Antibody variants against Mycobacterium tuberculosis VapC47

VapC47 is a ribonuclease from Mycobacterium tuberculosis. The site considered here is a largely helical surface with adjoining loops and strand edges, where a patch of leucines lies among acidic residues, arginines and a tyrosine.

Target sequence: MIYMDTSALTKLLISEPETTELRTWLTAQSGQGEDAATSTLGRVELMRVVARYGQPGQTERARYLLDGLDILPLTEPVIGLAETIGPATLRSLDAIHLAAAAQIKRELTAFVTYDHRLLSGCREVGFVTASPGAVR

Starting antibody Fv: VH: EVQLVQSGAEVKKPGSSVKVSCKASGYTFTNYRIHWVRQAPGQGLEWIGEIYPKKVLTKYNQKFKDRATLTVDKSTSTAYMELSSLRSEDTAVYYCARSHRPYIDLNFGVWGQGTLVTVSS VL: DIQMTQSPSSVSASVGDRVTITCKASQSIGDDIAWYQQKPGKSPKLLIYKTDNLASGVPSRFSDSGSGTDFTLTISSLQPEDFATYFCQQAISVSPTFGGGTKVEIK

Co-folded model of the target and the binder:
């Protein structure tokens, strides 16, 4: 399972410098049998990005992308975990992303994000991360 | 090798139905949408609809939504298109096509060989 | 639906010629266009997608340009194997639509 946060989802929808390498990387993961996921938070955040910055037609394309993914629910146990997961300085929405991905920890082969705070949180909880096309 | 292999040509009478199969191989069947596109003799390409095998989600061109039914059999990696209430103007080559990349792509990177459906009295 | 208007409907050219095919969208599609080659009796083959992305195995003599509503496919030096019909397709809408096609004939 591949978990993608909103920074990764945005690059699949809106063409950015990392988009081509991210798509190539995801195609390779799919060839190895990996499924892609986000959470209900990622769904909400992506739709709000489109509402604020999107071009005509991108709302429909964002839903098309989300239909292609497993959408992990924000259950009470996930919310409870989000209260304490990762470093104390982690922002609440980042903590929710980590807690959502923890639902699939046994199957999680990569947490895909381009957000530096979330990358740091992933390292603290022991998630393998990926940021295809990111400049060092 | 990624392949889509379709069922053979069919001759049908007006008012009947046809069901075309599309067997996929060489990739993770559930991660890519399968599209159906037709081409009438000497004419261009017309999108009929799509199915996403993982969730069994369908979308149809409004023109076909009342007559076309898209299904999949995940155990055999096979997609099906059924078109009912056939008319002579439904005479065409019917293609299945896979998206080029998984999840969001609407570019058709892999095509079946086509299935000629002839509707005549 | 987004209409794709393709021109010319046919072109006759010699080996080595530069061939240009145009496609106009009824509304902006950004860079979300694809180009297909179809030889007689064969299924379509993806050539280019999202402007400037050549599909695997496509010769570098194929290129495209444009954004918004006006797009071109260019064959920089026509070869005998390029005899085919070419289609554009918008990929921005979840209801994809195709141009009417351009038949390229070798003199």
């Amino acid at each position: 399972m591949i978990y993608m946060d909103t920074s990764a989802l945005t690059k699949l929808l809106i063409s950015e410098p990392e988009t081509t390498e991210l798509r190539t990387w995801l195609t390779a993961q799919s060839g190895q049998g990996e499924d892609a996921a986000t959470s209900t938070l990622g769904r909400v955040e992506l739709m709000r990005v489109v509402a604020r910055y999107g071009q005509p037609g991108q709302t429909e394309r964002a839903r098309y992308l989300l239909d292609g993914l497993d959408i992990l629910p924000l259950t009470e146990p996930v919310i409870g975990l989000a209260e304490t997961i990762g470093p104390a300085t982690l922002r609440s929405l980042d903590a929710i992303h980590l807690a959502a991905a923890a639902q699939i920890k046994r199957e999680l082969t990569a947490f895909v994000t381009y957000d530096h705070r979330l990358l740091s949180g992933c390292r603290e909880v022991g998630f393998v991360t990926a940021s295809p096309g990111a400049v060092r | 090798e990624v392949q889509l292999v379709q069922s053979g040509a069919e001759v049908k009478k007006p008012g009947s139905s046809v069901k075309v199969s599309c067997k996929a191989s060489g990739y993770t069947f559930t991660n890519y949408r399968i599209h159906w596109v037709r081409q009438a003799p000497g004419q261009g390409l017309e999108w009929i609809g799509e199915i996403y095998p993982k969730k069994v989600l369908t979308k149809y061109n409004q023109k076909f939504k009342d007559r076309a039914t898209l299904t999949v059999d995940k155990s055999t990696s096979t997609a099906y298109m059924e078109l009912s209430s056939l008319r002579s103007e439904d005479t065409a080559v019917y293609y299945c096509a896979r998206s080029h990349r998984p999840y969001i792509d609407l570019n058709f990177g892999v095509w079946g060989q086509g299935t000629l459906v002839t509707v005549s009295s | 639906d987004i209409q794709m208007t393709q021109s010319p409907s046919s072109v006759s050219a010699s080996v080595g010629d530069r061939v240009t095919i145009t496609c106009k969208a009824s509304q902006s599609i950004g860079d979300d266009i694809a180009w297909y080659q179809q030889k007689p009796g064969k299924s379509p083959k993806l050539l280019i997608y999202k402007t400037d992305n050549l599909a695997s195995g496509v010769p570098s003599r194929f290129s495209d340009s444009g954004s918004g509503t006006d797009f071109t496919l260019t064959i920089s030096s026509l070869q005998p194997e390029d005899f085919a019909t070419y289609f554009c397709q918008q990929a921005i809408s979840v209801s994809p639509t195709f141009g009417g096609g351009t038949k390229v004939e070798i003199k």

The structures and the effects on binding are a prediction model's presumably sensible guesses, and none was measured. Antibody residues carry H: for heavy or L: for light and are numbered sequentially along each chain, while target residues have no prefix. The starting design served as the initial running best.

1. The first variant had asparagine in place of H:Thr28, alanine in place of H:Arg33 and leucine in place of H:Tyr52. The old residues hydrogen-bonded to the backbones of Ser30, Tyr64 and Gly68, respectively. Predicted affinity fell slightly. H:Asn28 bonded to Asp35 and the Glu34 backbone, H:Leu52 lay against Tyr64 and Asp67, and H:Ala33 hardly reached Tyr64. The new contacts may have partly repaid the lost bonds.

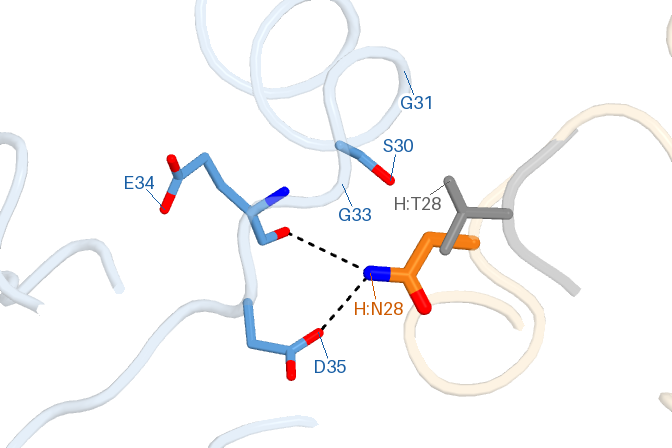
Asparagine (orange) in place of H:Thr28 (gray), with target residues including Ser30, Glu34 and Asp35 in blue. In every panel, a dashed line is a polar contact in that particular model; some don't hold up in repeat predictions, and the text doesn't count them.

2. Histidine went in place of H:Tyr52, which bonded to Gly68; tyrosine in place of H:Arg101, which touched Arg23 and bonded to Thr27; and isoleucine in place of H:Tyr103, which rested on Ala36 and Leu69. Computed binding held steady. H:Ile103 added Leu26 to its contacts, perhaps offsetting the lost bonds to Gly68 and Thr27.

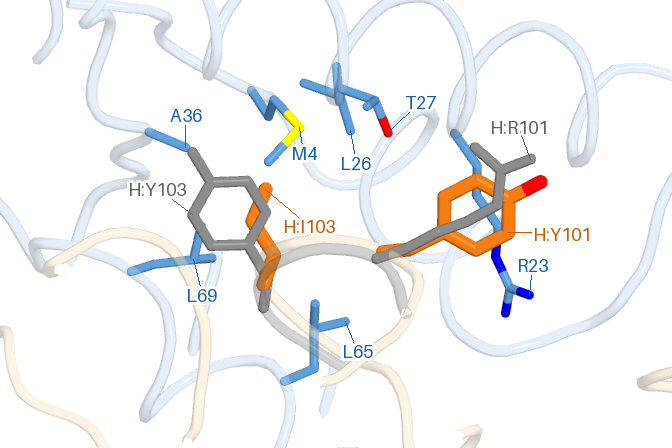
Isoleucine in place of H:Tyr103 and tyrosine in place of H:Arg101, with Arg23, Leu26 and Leu69.

3. This variant put lysine in place of H:Arg33, tryptophan in place of H:Tyr103 and valine in place of L:Ile92. The originals contacted Tyr64, the Ala36–Leu69 patch and Arg61, respectively. Predicted affinity fell sharply. H:Trp103 spread onto Met4, Leu26 and Gly68, H:Lys33 lacked the bond to Tyr64's backbone, and the antibody shifted. Either the bulky indole or the missing guanidinium could have unsettled it.

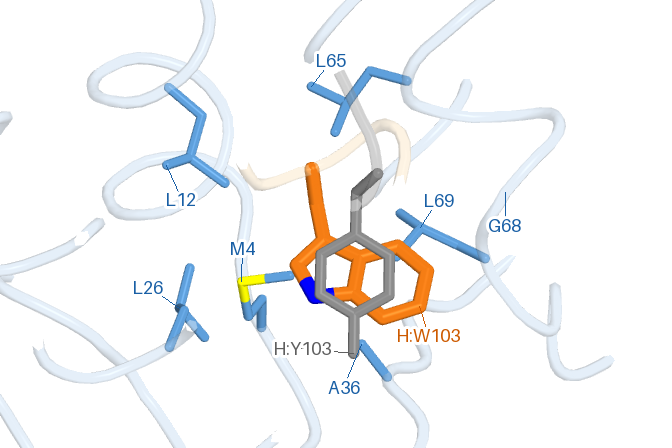
Tryptophan in place of H:Tyr103, with Met4, Leu26, Ala36 and Leu69.

4. Next came valine in place of H:Arg33, bonded to Tyr64; isoleucine in place of H:His35, which grazed that tyrosine; and leucine in place of H:Tyr103, on Ala36 and Leu69. Computed binding went down. H:Leu103 added Leu65 and Gly68, while H:Ile35 made no lasting contact. H:Val33 still lay against Tyr64, but its inability to donate a side-chain hydrogen bond probably contributed to the loss.

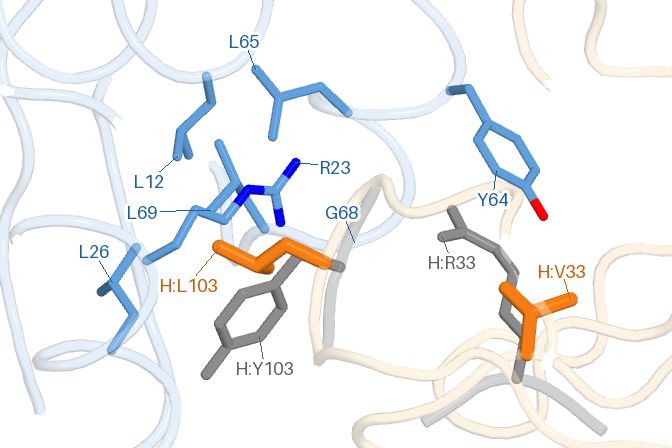
Leucine in place of H:Tyr103 and valine in place of H:Arg33, with Tyr64, Leu65 and Leu69.

5. Asparagine was put both in place of H:Lys54, salt-bridged to Asp35, and in place of H:Pro102, seated on Thr27 and Ser30. A steep fall in predicted affinity followed. The antibody moved, leaving H:Asn54 without a steady partner and H:Asn102 against Gly68. Losing the charge pair, the proline's restraint on CDR-H3, or both could explain it.

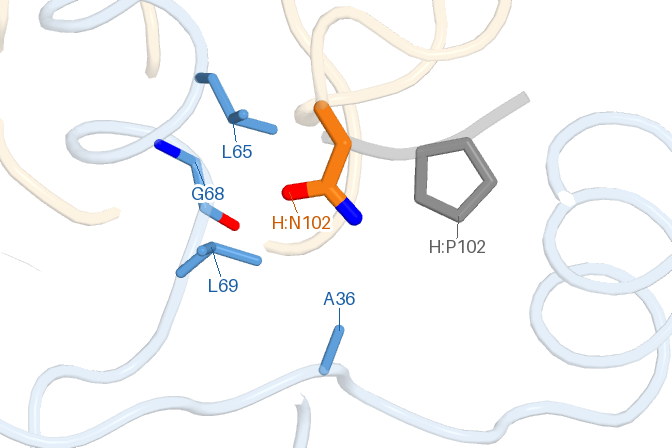
Asparagine in place of H:Pro102 near Gly68 and Leu69, with the old antibody superimposed on the new pose.

6. The mutations were isoleucine in place of H:Asp105, which only brushed Arg23 and Tyr64, and asparagine in place of L:Val94, which covered Glu60 and Tyr64. Computed binding went far down. L:Asn94 stayed on Tyr64 and bonded to the Glu60 backbone, whereas H:Ile105 had no stable contact. The antibody shifted and H:Arg33 lost its bond to Tyr64, although the contacts did not reveal which mutation was responsible.

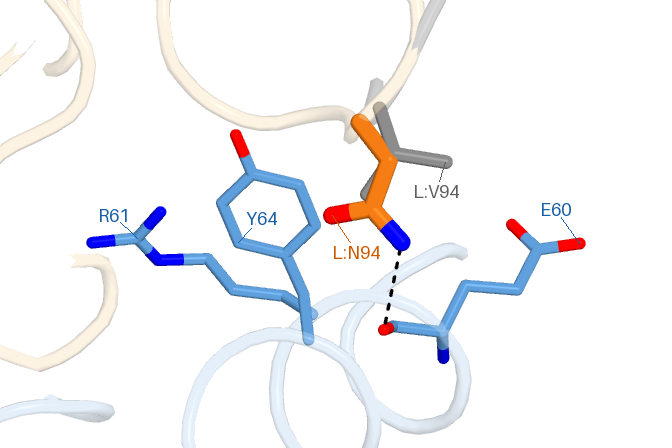
Asparagine in place of L:Val94, with Glu60, Arg61 and Tyr64.

7. This variant carried asparagine in place of H:Glu50, hydrogen-bonded to Tyr64; tyrosine in place of H:Lys54, paired with Asp35; and threonine in place of H:Asp105, loosely beside Arg23 and Tyr64. Predicted affinity scarcely changed. H:Asn50 and H:Thr105 made only glancing contacts, but H:Tyr54 leaned on Asp70 and bonded to it, plausibly compensating for the lost interactions.

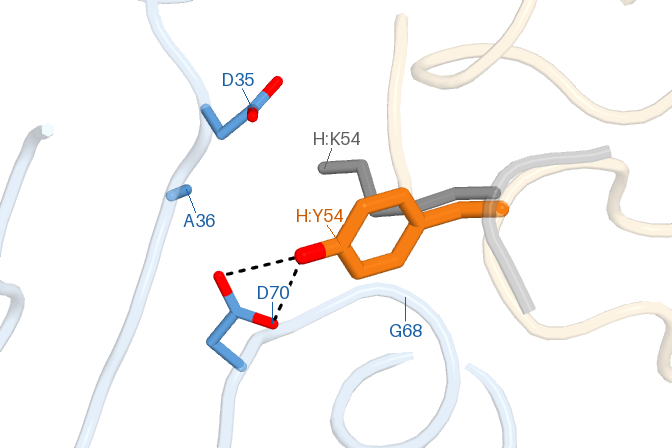
Tyrosine in place of H:Lys54, with Asp35 and Asp70.

8. CDR-H2 received histidine in place of H:Tyr52, bonded to the Gly68 backbone, and arginine in place of H:Leu57, which lay against Asp67. Predicted affinity fell. H:Arg57 formed a salt bridge with Asp67, but H:His52 touched Gly68 without bonding. H:Lys54 also lost Asp35 and H:Lys55 its bond to Asp67, so the rearrangement apparently cost more than the new bridge supplied.

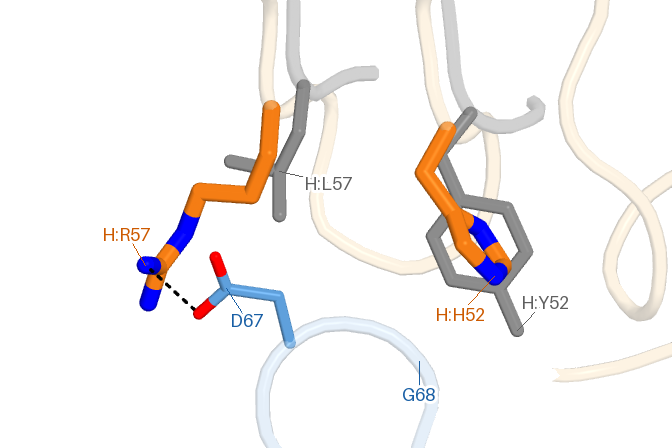
Histidine in place of H:Tyr52 and arginine in place of H:Leu57, with Asp67 and Gly68.

9. Tryptophan went in place of H:His35, which grazed Tyr64, and of L:Ala91, whose backbone bonded to Arg61, along with tyrosine in place of H:Lys55, which held the Asp67 and Leu69 backbones. Computed binding went down. H:Tyr55 bonded to Asp70 instead, H:Trp35 found no steady partner, and L:Trp91 lay against Arg61. That arginine lost its bonds to both L:91 and H:104, a possible price of accommodating the large rings.

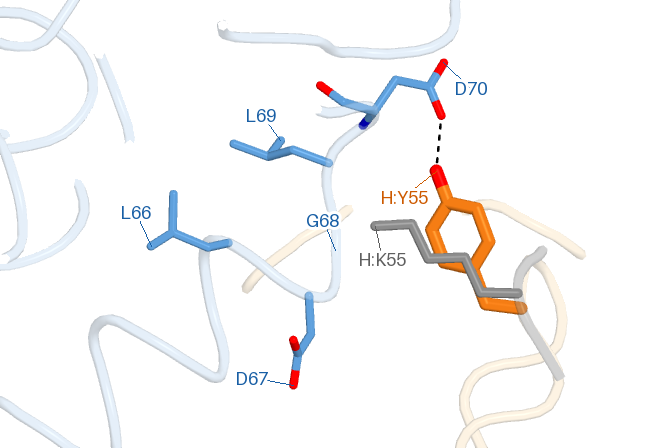
Tyrosine in place of H:Lys55, with Asp67, Leu69 and Asp70.

10. Valine stood in place of H:Tyr103, on Ala36 and Leu69; leucine in place of H:Ile104, on Leu65; and phenylalanine in place of L:Ile92. Both isoleucines had bonded to Arg61 through their backbones. Predicted affinity stayed level. H:Val103 touched Leu65 and Leu69, H:Leu104 reached Leu13, and L:Phe92 covered Gln55 through Gln58. A close approach of H:Arg101 to the likewise positive Arg23 may have offset this packing.

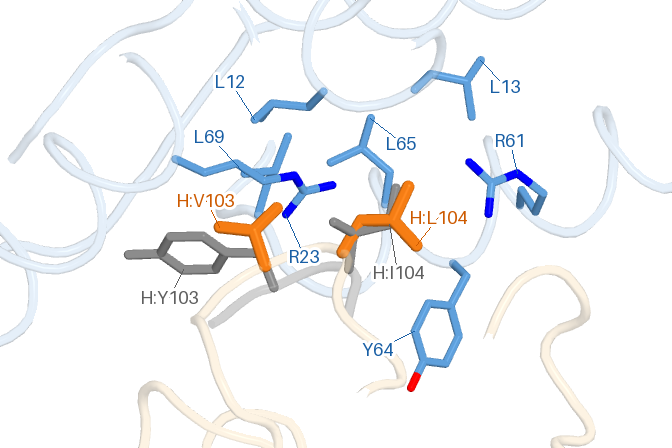
Leucine in place of H:Ile104 and valine in place of H:Tyr103, with Leu13, Leu65 and Leu69.

11. This variant combined glycine in place of H:Arg101, which contacted Arg23 and Thr27; leucine in place of H:Ile104, which contacted Arg61 and Leu65; and glutamate in place of L:Asp32, barely within reach of Arg61. Predicted affinity rose, and all three mutations entered the running best. H:Leu104 nestled among Leu13, Arg61, Tyr64 and Leu65, while L:Glu32 salt-bridged Arg23. Exchanging a positive neighbour for a negative one probably suited Arg23, though no mutation was tested alone.

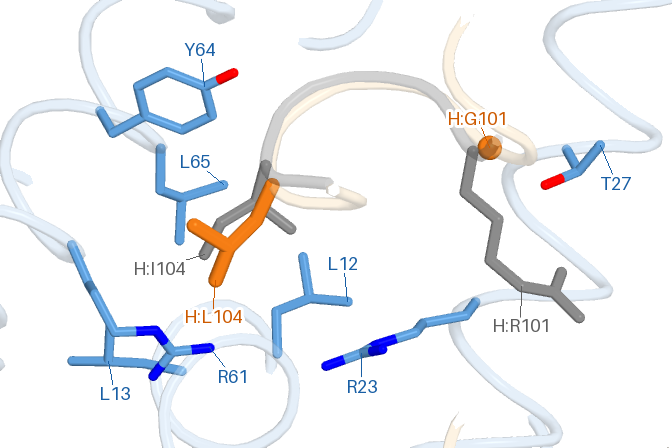
Leucine in place of H:Ile104 and glycine in place of H:Arg101, with Leu13, Arg23, Thr27 and Leu65.

12. CDR-H1 took isoleucine in place of H:Thr28, now only brushing Ser30 and Gly33, and histidine in place of H:Asn31, bonded to Ser30 and Asp35. Computed binding was essentially unchanged. H:Ile28 settled on Gly33, and H:His31 kept both bonds while adding ring packing. The loss of H:Lys54's salt bridge to Asp35 may have cancelled these gains.

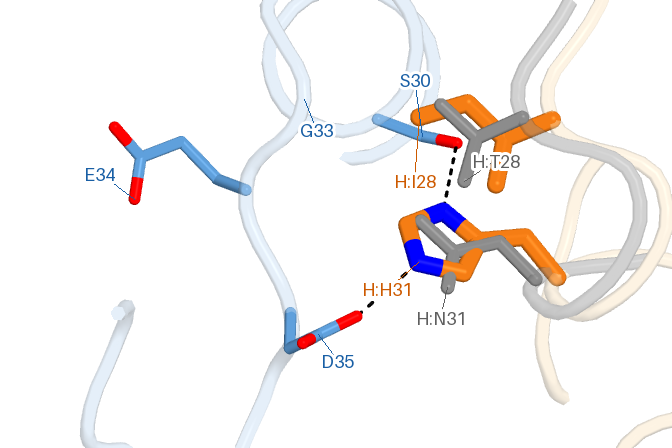
Histidine in place of H:Asn31 and isoleucine in place of H:Thr28, with Ser30, Gly33 and Asp35.

13. Histidine went in place of H:Gly101, which hardly touched Thr27, and glycine in place of H:Leu104, which contacted Leu13, Arg61, Tyr64 and Leu65. Predicted affinity remained about the same. H:His101 lay against Arg23 and bonded to Thr27, and the H:Gly104 backbone bonded to Arg61. The leucine side chain thus seemed dispensable when other contacts formed.

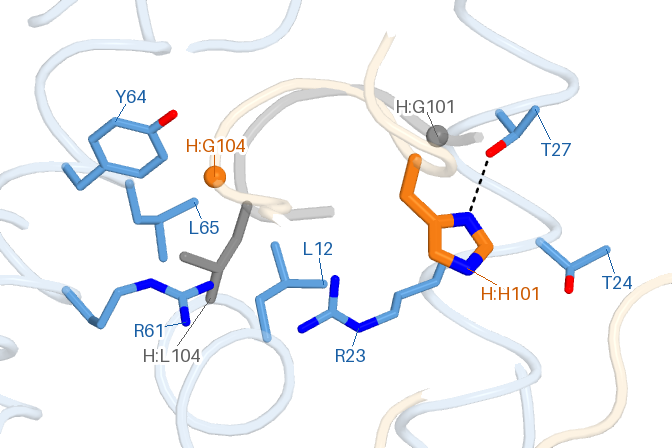
Glycine in place of H:Leu104 and histidine in place of H:Gly101, with Arg23, Thr27 and Arg61.

14. Histidine in place of H:Asn31, the partner of Ser30 and Asp35, was paired with isoleucine in place of H:Tyr103, which covered Leu26, Ala36, Gly68 and Leu69. Computed binding went up, making this the running best. H:His31 again combined bonding with packing, and H:Ile103 retained all those partners but Ala36. A compact aliphatic group may suit the leucines, but each mutation had appeared in a neutral variant, so the benefit probably depended on context.

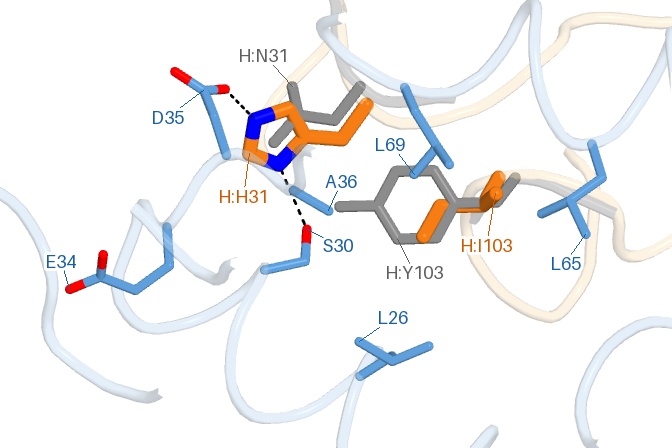
Isoleucine in place of H:Tyr103 and histidine in place of H:Asn31, with Leu26, Ser30, Asp35 and Leu69.

15. The mutations were histidine in place of H:Lys54, now bridging Asp35 and Asp70; phenylalanine in place of H:Leu104, on Leu12, Tyr64 and Leu65; and glutamine in place of L:Asn53, which grazed Thr20. There was a slight fall in predicted affinity. H:Phe104 kept the leucine's partners and added Arg61, and L:Gln53 stayed peripheral. H:His54 offered only a hydrogen bond to Asp70, making the lost salt bridges the likelier cause.

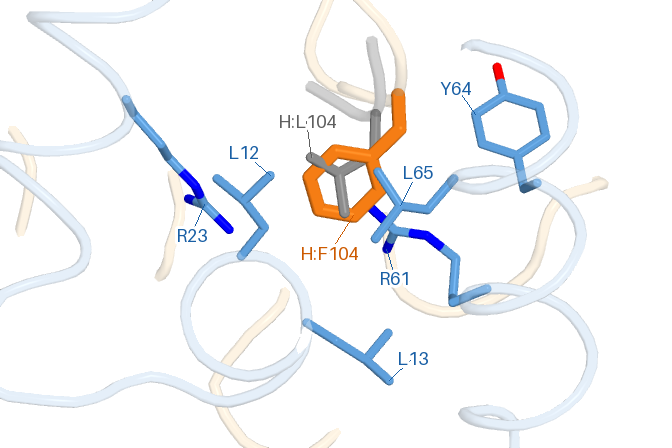
Phenylalanine in place of H:Leu104, with Leu12, Arg61, Tyr64 and Leu65.

16. Serine was put in place of H:Tyr32, lightly touching Thr27 and Ser30, and phenylalanine in place of H:Lys54, paired with Asp35 and Asp70. Computed binding went down steeply. H:Ser32 lost touch with the target, H:Phe54 merely skimmed Asp70, and H:His31 lost its hydrogen bonds. A nonpolar ring is a poor partner for carboxylates, and the tyrosine may also have supported CDR-H1.

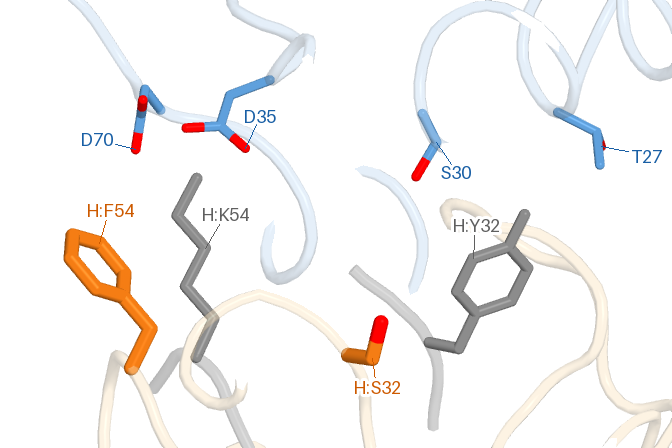
Phenylalanine in place of H:Lys54 and serine in place of H:Tyr32, with Thr27, Ser30, Asp35 and Asp70.

17. This variant had isoleucine in place of H:Thr28, bonded to Ser30's backbone; lysine in place of H:Leu57, on Asp67; and tyrosine in place of L:Ile92, on Arg61. Predicted affinity barely moved. H:Ile28 met Gly33, H:Lys57 salt-bridged Asp67, and L:Tyr92 bonded to Gln55 and the Pro56 backbone. These polar contacts may have done little more than replace interactions with water.

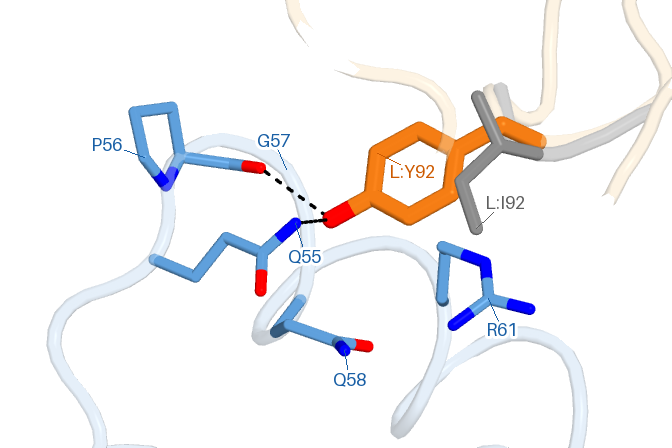
Tyrosine in place of L:Ile92, with Gln55, Pro56, Gln58 and Arg61.

18. Isoleucine in place of H:Thr28 and tyrosine in place of L:Ile92, the partners of Ser30 and Arg61, now accompanied glycine in place of H:Leu104, which touched Leu12, Tyr64 and Leu65. Predicted affinity rose, and the running best took all three. H:Ile28 met Gly33 and L:Tyr92 bonded to Pro56's backbone. H:Gly104 made little contact, but the backbones of H:Pro102 and H:Ile103 now bonded to Arg23, which left L:Glu32. Glycine may have let the loop settle around that arginine.

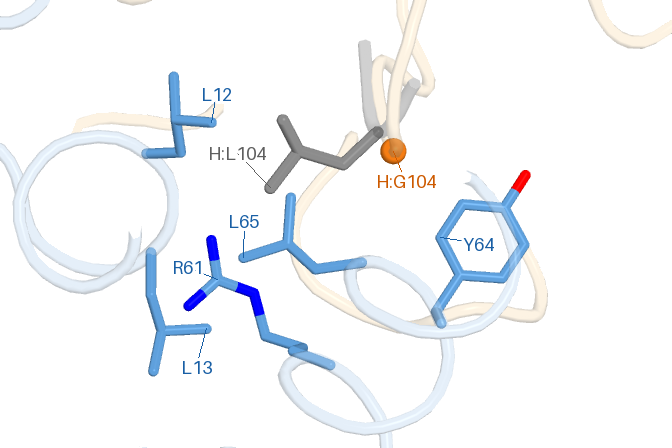
Glycine in place of H:Leu104, with Leu12, Tyr64 and Leu65.

19. Lysine went in place of H:Leu57, on Asp67; valine in place of H:Ile103, on Leu26, Leu65 and Leu69; and leucine in place of H:Gly104, which skimmed Arg23, Tyr64 and Leu65. Computed binding went down. H:Lys57 bridged to Asp67 and H:Leu104 reached Leu13, Arg61 and Leu65, but H:Val103 retained only Leu26 and H:Pro102 lost its bond to Arg23. A poorer fit of CDR-H3 seemed the likeliest reason.

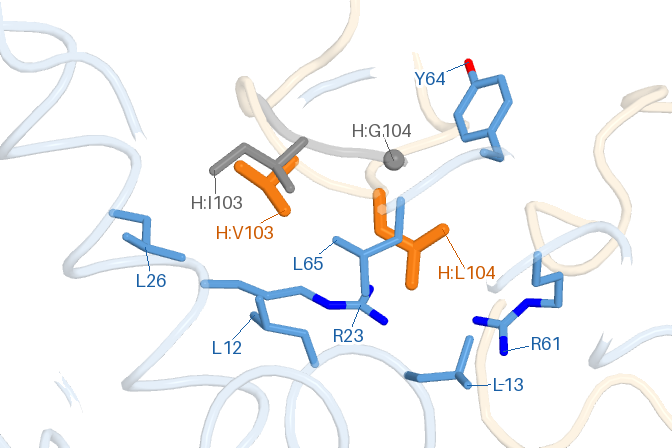
Valine in place of H:Ile103 and leucine in place of H:Gly104, with Leu13, Arg23, Leu26 and Leu65.

Variant 18 was the best overall, with a confidently modelled interface and predicted affinity far above the start. It carried H:Ile28, H:His31, H:Gly101, H:Ile103, H:Gly104, L:Glu32 and L:Tyr92.

Final sequence: VH: EVQLVQSGAEVKKPGSSVKVSCKASGYIFTHYRIHWVRQAPGQGLEWIGEIYPKKVLTKYNQKFKDRATLTVDKSTSTAYMELSSLRSEDTAVYYCARSHGPIGDLNFGVWGQGTLVTVSS VL: DIQMTQSPSSVSASVGDRVTITCKASQSIGDEIAWYQQKPGKSPKLLIYKTDNLASGVPSRFSDSGSGTDFTLTISSLQPEDFATYFCQQAYSVSPTFGGGTKVEIK

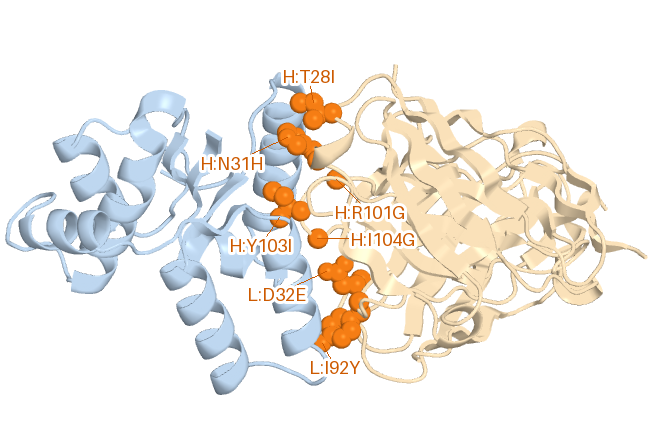
The final complex, with VapC47 pale blue, the antibody pale orange and side chains that differ from the start as orange spheres.

The predictions favored an interface that held Tyr64 with H:Arg33, H:Glu50, H:Leu106 and L:Val94, and the neighbouring target backbone with the hydrogen-bond donors H:Tyr52 and H:Lys55. Asp35 and Asp70 called for lysine at H:54, or at least a donor such as tyrosine, while histidine at H:31 engaged Ser30 and Asp35. Isoleucine at H:103 suited the patch of Leu26, Leu65 and Leu69, and glycines at H:101 and H:104 accompanied backbone bonding to Arg23. Arg61 was served by an acid at L:32 and tyrosine at L:92.

The predictions disfavored variants that replaced H:Arg33 or left H:54 without an acidic partner, as well as those with tryptophan at H:103 or L:91, or asparagine at H:102 or L:94. An extra salt bridge from H:57 to Asp67 never came with a rise in predicted affinity. Because mutations always came in groups, the preferences seen across several variants deserve the most weight.